Designing a minibinder against a bacterial family 28 glycosyl transferase

A tryptophan presents its broad ring from a helix of the target, a bacterial protein of glycosyl transferase family 28. Methionine and leucine side chains lie nearby, along with several basic residues. The binder is a 64-residue chain with three helices. The structures and binding effects described here may be plausible, but all are computed rather than measured.

Target sequence: MIFVTVGTQLAFDRLIEAVDVWAGNNPGETVFAQIGPGQYKPKNCTFADFVPPDKANELIRTADLIISHAGMGSILTALKYQKPILVLPRKASLGEHRNEHQLATAKWLGRKPGVFVADEANDIATILSSRSQLKSGDGISEYAQPAFTDRLKDCIDLA

Starting binder: DDKLLEILAKLYIEAMIALANGSDSSVLKAVILAIERFVENVLSEEQKERYDKYYDKLVEEYIQ

At the start, the binder's first helix meets target Met72, Trp108 and Leu109. Its second lies against Met72 and Leu76, and its third runs past Arg98, His101 and Trp108. Each step edits the best design so far, called the reference, and is compared with it.

Step 1. Does leucine in place of binder Ile32 strengthen binding to the target? Result: Yes, it is predicted to strengthen binding. Isoleucine on the second helix touches only target Met72, whereas leucine also reaches Leu76. Leucine branches farther from the backbone, which probably suits this nonpolar patch and also favors a helix. Leu32 joins the reference.

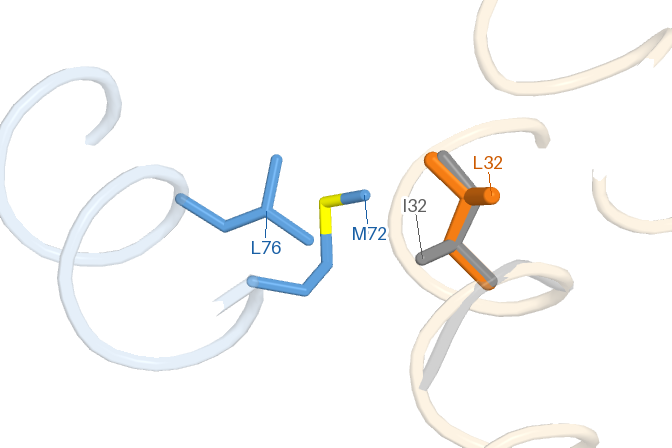
Leucine in place of Ile32 beside target Met72 and Leu76, with the old side chain gray, the new one orange and target residues blue. Each close-up shows one of several predicted models, with close polar atoms joined by dashes; the discussion ignores those that don't recur across predictions.

Step 2. Say whether tyrosine in place of binder Phe38 raises binding. Result: It doesn't; predicted binding is flat. Neither ring makes a lasting contact with the target from this second-helix position, so the added hydroxyl apparently has nothing to offer the interface. Phe38 stays.

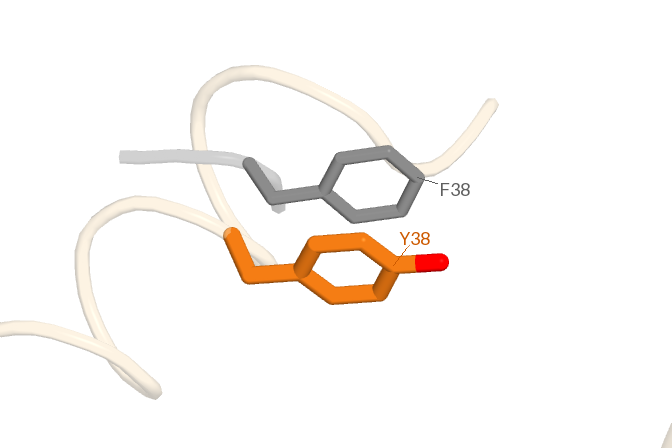
Tyrosine in place of Phe38, with no target residue near enough to draw.

Step 3. Does the variant with arginine in place of both binder Glu46 and Tyr62 enhance binding? Result: Yes, it enhances modelled binding. Both sit on the third helix, where position 46 stays clear of the target. Arg62 lies against target Trp108 as the tyrosine does, but also brings its positive charge near target Arg151. Arginine can pair well with an aromatic ring, though the contacts do not clearly explain the gain or assign it to either edit. Both are carried forward.

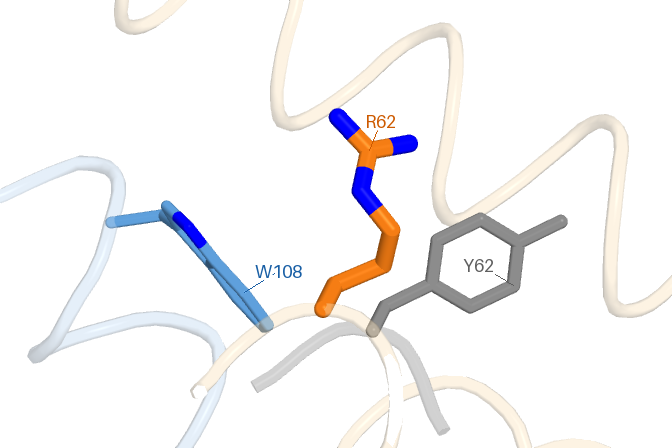
Arginine in place of Tyr62, with target Trp108.

Step 4. Does tyrosine in place of binder Leu33 undermine what the reference already does well? Result: Yes, the prediction is that it does. This second-helix position keeps its contact with target Leu76, and tyrosine adds a hydrogen bond to Thr77. The larger, more polar ring may fit the patch less well than leucine, so an extra hydrogen bond need not be a net gain. Leu33 stays.

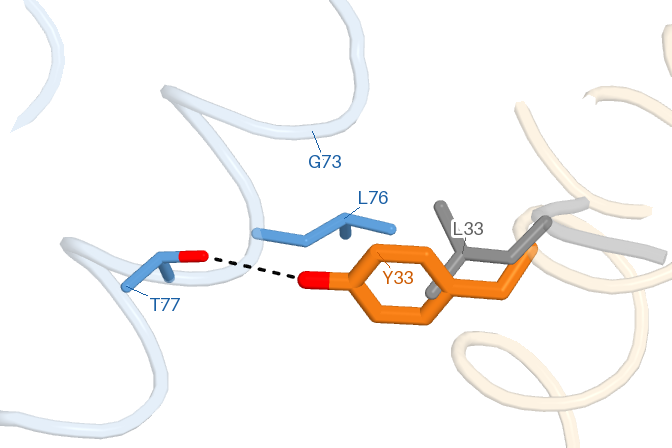
Tyrosine in place of Leu33, with target Gly73, Leu76 and Thr77.

Step 5. Do arginine in place of binder Lys10 and phenylalanine in place of Ile63 strengthen binding? Result: No, predicted binding gets weaker. Position 10 on the first helix still touches target Cys155, and position 63 at the end of the third still rests against Lys107 and Trp108. Both side chains grow without finding new partners, and the contacts leave the loss unexplained. Neither edit is kept.

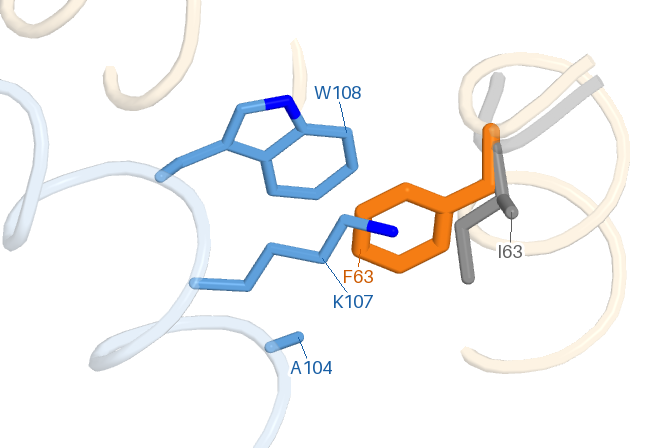
Phenylalanine in place of Ile63, with target Ala104, Lys107 and Trp108.

Step 6. Say whether leucine in place of both binder Glu14 and Glu36 raises binding. Result: It doesn't; it lowers predicted binding. Glu14 on the first helix forms a salt bridge with target Arg151, which leucine only brushes. Position 36 on the second helix grazes Met72 either way. Binder Arg62 also leaves Trp108 and the vicinity of Arg151. The lost charge pair is a plausible cause, although the edits are not separated. Both glutamates stay.

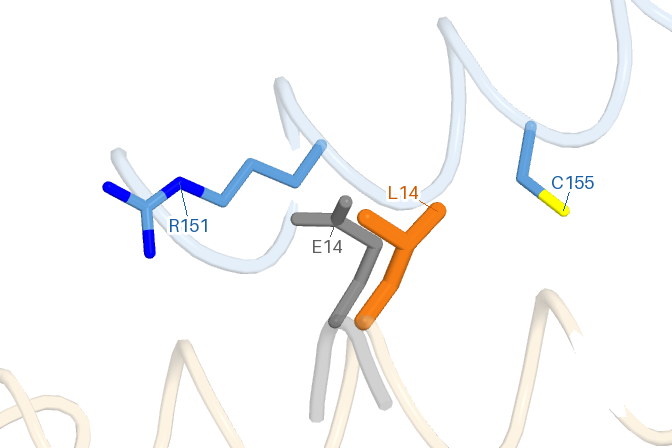
Leucine in place of Glu14, with target Arg151 and Cys155.

Step 7. Does the variant with valine in place of binder Ile17 enhance binding? Result: No, computed binding is essentially unaltered. Both branched side chains reach from the first helix to target Trp108, suggesting that isoleucine's extra carbon is dispensable. The reference is unchanged.

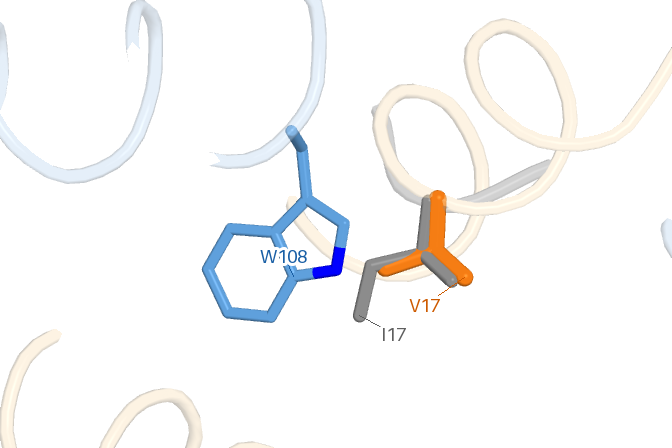
Valine in place of Ile17, with target Trp108.

Step 8. Do tyrosine in place of binder Leu19 and methionine in place of Lys29 undermine the reference? Result: No, the variant is predicted to keep pace. On the first helix, Tyr19 retains the contact with target Leu109 and the backbone hydrogen bond to Lys112, and spreads onto Leu76, Leu79 and Lys112. On the second, Met29 still meets Leu76 and now lies against target Lys80 without lysine's like charge. These apparently helpful changes bring no net gain, and neither is kept.

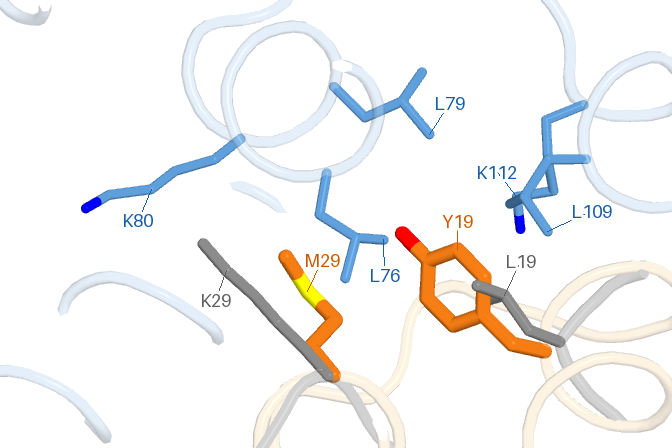
Tyrosine in place of Leu19 and methionine in place of Lys29, with target Leu76, Leu79, Lys80, Leu109 and Lys112.

Step 9. Do glycine in place of binder Ala20 and alanine in place of Lys29 strengthen binding? Result: Yes, binding is predicted to strengthen. Gly20 on the first helix trades alanine's contact with target Trp108 for glancing ones with Trp108, Arg111 and Lys112. Ala29 still touches Leu76 and removes the positive charge near Lys80. Binder Lys10 and Leu19 also gain contacts, with target Leu158 and Lys112 respectively. Methionine removes that charge too in step 8, so smaller size may matter here, perhaps letting the helices settle closer. Both edits enter the reference.

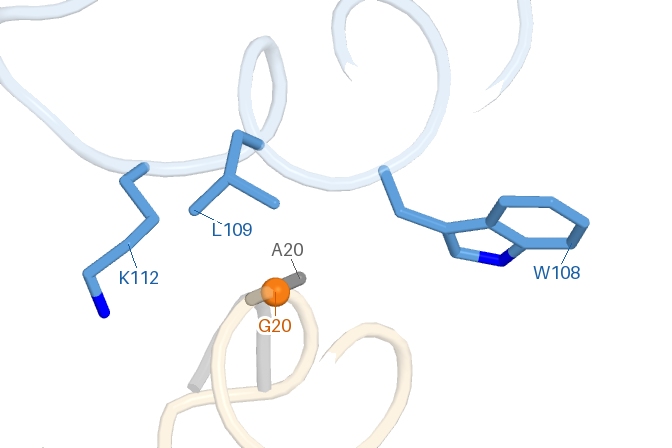
Glycine in place of Ala20, with target Trp108, Leu109 and Lys112.

Step 10. Say whether threonine in place of binder Ser26, with methionine in place of Leu32, raises binding. Result: It doesn't; modelled binding falls. At the start of the second helix, Thr26 keeps the backbone hydrogen bond with target Ser141 and adds contacts with Ile140 and Glu142. Met32 still meets target Met72, but binder Tyr12 loses touch with it. Disturbed packing around Met72 may be responsible, though either edit could contribute. Both are dropped.

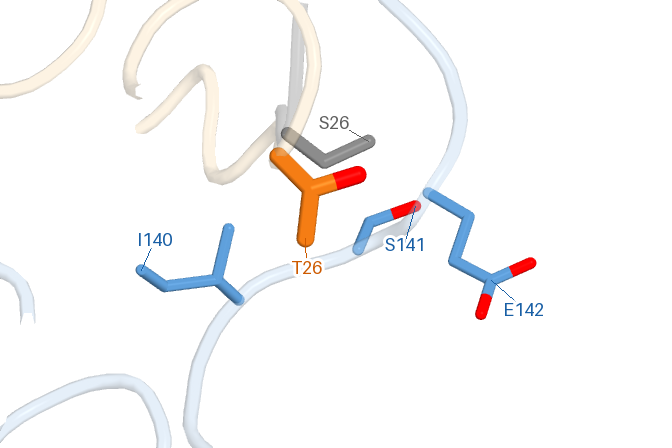
Threonine in place of Ser26, with target Ile140, Ser141 and Glu142.

Step 11. Does tyrosine in place of binder Phe38 enhance binding in the present reference? Result: No, predicted binding is about the same. As in step 2, neither ring engages the target, and the intervening edits give the hydroxyl no evident role. Phe38 remains.

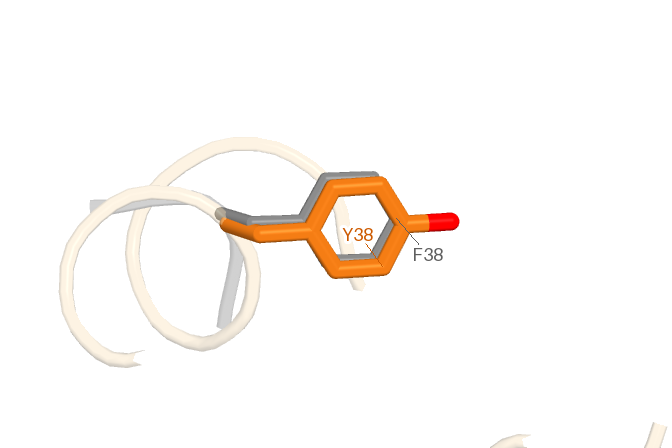
Tyrosine in place of Phe38, with no target residue within drawing range.

Step 12. Does arginine in place of binder Val42 undermine the reference? Result: No, it keeps pace in the prediction. Neither residue holds a contact with the target from this spot late in the second helix, which may be why so great a change in size and charge is tolerated. The reference keeps valine.

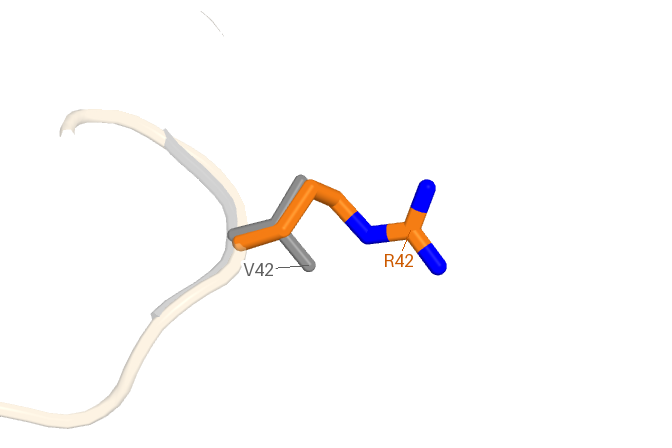
Arginine in place of Val42, with no target residue close enough to show.

Step 13. Do tyrosine in place of binder Ile17, isoleucine in place of Leu28 and serine in place of Ala29 strengthen binding? Result: No, binding is predicted to weaken. Each position keeps its target partner: Trp108, Phe148 and Leu76, respectively. On the third helix, however, binder Tyr55 loses target Ala104, while Val59 and Arg62 lose Trp108. The bulky Tyr17 may crowd that helix away, and polar serine may suit Leu76 poorly, but no single cause is isolated. All three edits are dropped.

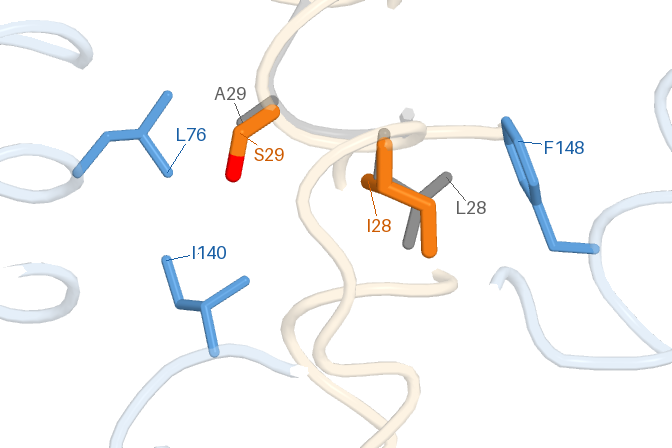
Serine in place of Ala29 and isoleucine in place of Leu28, with target Leu76, Ile140 and Phe148.

Step 14. Say whether proline in place of binder Leu11, glycine in place of Ser25 and threonine in place of Glu36 raise binding. Result: They don't; they lower predicted binding sharply. Pro11 loses leucine's contact with target Cys155. In the loop, Gly25 gives up a hydrogen bond to the backbone of Tyr143 and merely skims Ile140. Position 36 stays marginal near Met72. Binder Lys10 also loses Cys155 and Leu158, and Glu14 loses its salt bridge with Arg151. Proline may well distort the first helix, although the other edits could share the blame. None is kept.

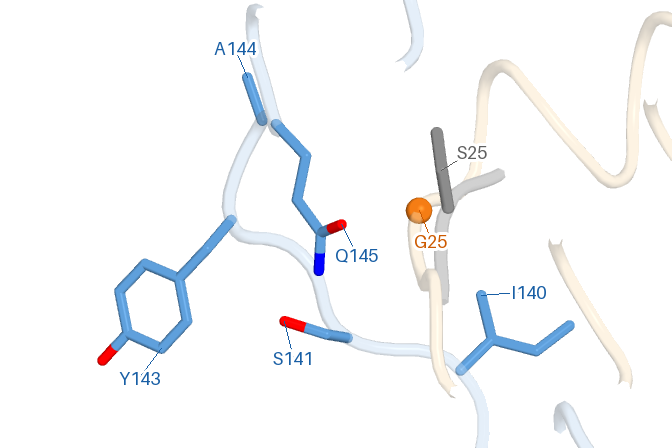
Glycine in place of Ser25, with target Ile140, Ser141, Tyr143, Ala144 and Gln145.

Step 15. Does the variant with alanine in place of binder Gly20 enhance binding? Result: No, modelled binding is practically unaltered. The restored methyl group rests on target Trp108, while binder Tyr55 loses contact with Ala104. Because this reverses half of step 9 at no apparent cost, Ala29 is the likelier source of that gain. Gly20 stays.

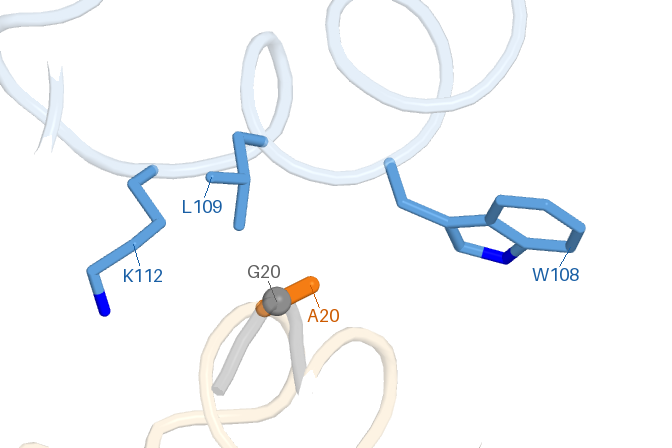
Alanine in place of Gly20, with target Trp108, Leu109 and Lys112.

Step 16. Do asparagine in place of binder Tyr12 and alanine in place of Glu40 undermine the reference? Result: Yes, predicted binding falls steeply. Small, polar Asn12 on the first helix hardly reaches target Met72, and Ala40 on the second cannot form the salt bridge with Arg98. Binder Leu19 and Asp52 also lose packing against Lys112 and Asn99, respectively. New hydrogen bonds from the binder's loop to target Ser141 and Ala144 evidently do not compensate. Either edit could account for the drop, and both are discarded.

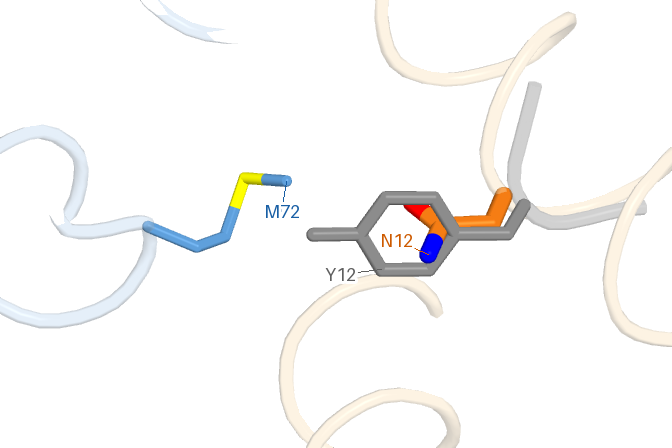
Asparagine in place of Tyr12, with target Met72.

Step 17. Do valine in place of binder Ile17, proline in place of Ser26 and arginine in place of Val42 strengthen binding? Result: Yes, computed binding is stronger. Val17 keeps the contact with target Trp108, and Arg42 has no steady partner. Pro26 rests against target Ser141 instead of making a backbone hydrogen bond, while binder Ile7 and Lys10 lose touch with Ala159 and Leu158. Val17 and Arg42 are each neutral in earlier steps, which points to proline without isolating it. Its rigid ring may steady the start of the second helix. All three are carried forward.

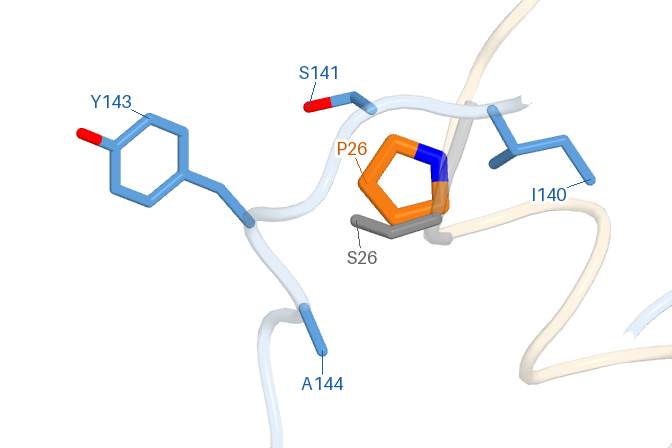
Proline in place of Ser26, with target Ile140, Ser141, Tyr143 and Ala144.

Step 18. Say whether valine in place of binder Met16, with proline in place of Arg42, raises binding. Result: It doesn't; predicted binding is far lower. Met16 reaches from the first helix across target Met72, Ala104, Trp108 and Leu109, whereas valine keeps only the last two. Binder Tyr12 loses Met72 and Leu32 loses Leu76, although Ile13 now meets Trp108 and Glu36 meets Met72. Valine probably leaves the center underfilled, and Pro42, though away from the target, may disrupt its own helix. Neither is kept.

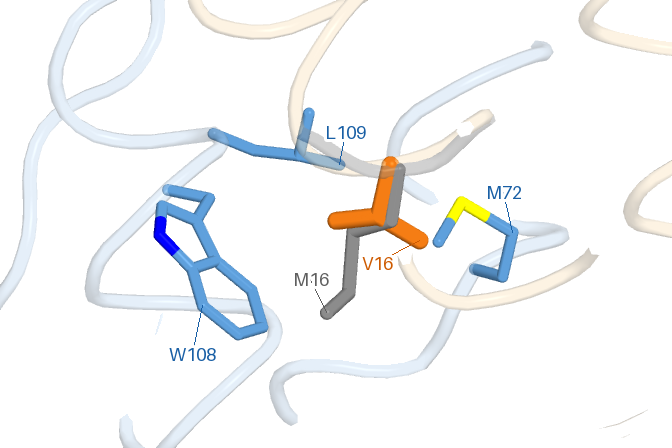
Valine in place of Met16, with target Met72, Trp108 and Leu109.

Step 19. Does the variant with alanine in place of binder Leu19 and asparagine in place of Ala30 enhance binding? Result: No, it greatly reduces predicted binding. Ala19 keeps the backbone hydrogen bond to target Lys112 but no longer reaches Leu109 or Ile140. Binder Leu32 also loses Leu76, and Val59 and Arg62 lose Trp108. Position 30 makes no lasting target contact, so the missing leucine is the more direct explanation, though asparagine may weaken the second helix. Both edits are dropped.

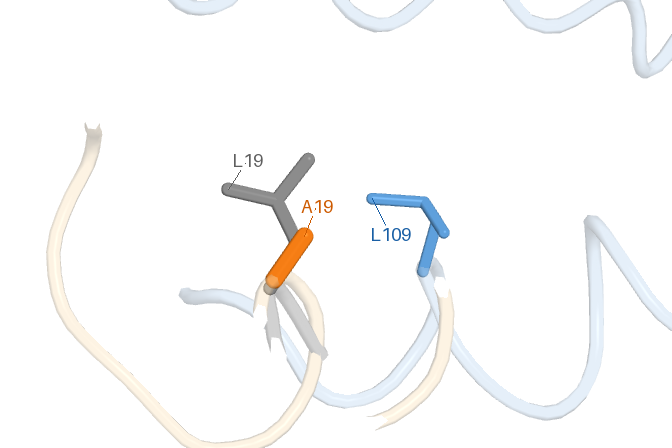
Alanine in place of Leu19, with target Leu109.

The best design overall comes from step 17. It carries Val17, Gly20, Pro26, Ala29, Leu32, Arg42, Arg46 and Arg62, and is predicted to bind far better than the starting binder, with a confidently modelled interface.

Final binder: DDKLLEILAKLYIEAMVALGNGSDSPVLAAVLLAIERFVENRLSERQKERYDKYYDKLVEERIQ

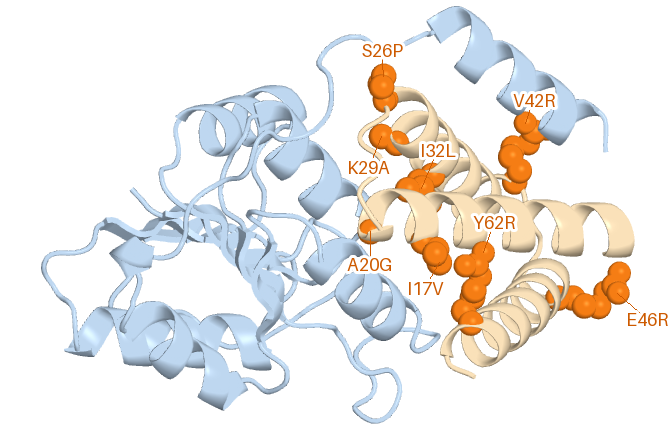
The whole final complex, with the target pale blue, the binder pale orange and side chains that differ from the start as orange spheres.

What does this target want from a binder? The predictions favor a well-filled nonpolar center over target Met72, Leu76, Trp108 and Leu109. On the binder's first helix, that means aromatic Tyr12, long and flexible Met16, valine or isoleucine at 17, and a substantial side chain such as leucine at 19. Glycine and alanine both serve at 20. On the second helix, they favor proline at 26, a small nonpolar residue at 29, and leucines at 32 and 33. Val59 and Arg62 on the third helix also cover Trp108.

Around that center, the favored design offers acidic side chains: binder Glu40 and Asp52 pair with target Arg98, Asp56 hydrogen-bonds to His101, and Glu14 is retained after a variant lacking its bridge to Arg151 fares worse. Binder positions 38 and 42 tolerate tyrosine and arginine, respectively, with no predicted gain alone.

The predictions argue against tyrosine at 33 and, on the evidence of combined edits, against shrinking positions 12, 16 or 19, removing salt bridges, or placing proline beyond the first turn of a helix. Added contacts alone do not reliably improve predicted binding.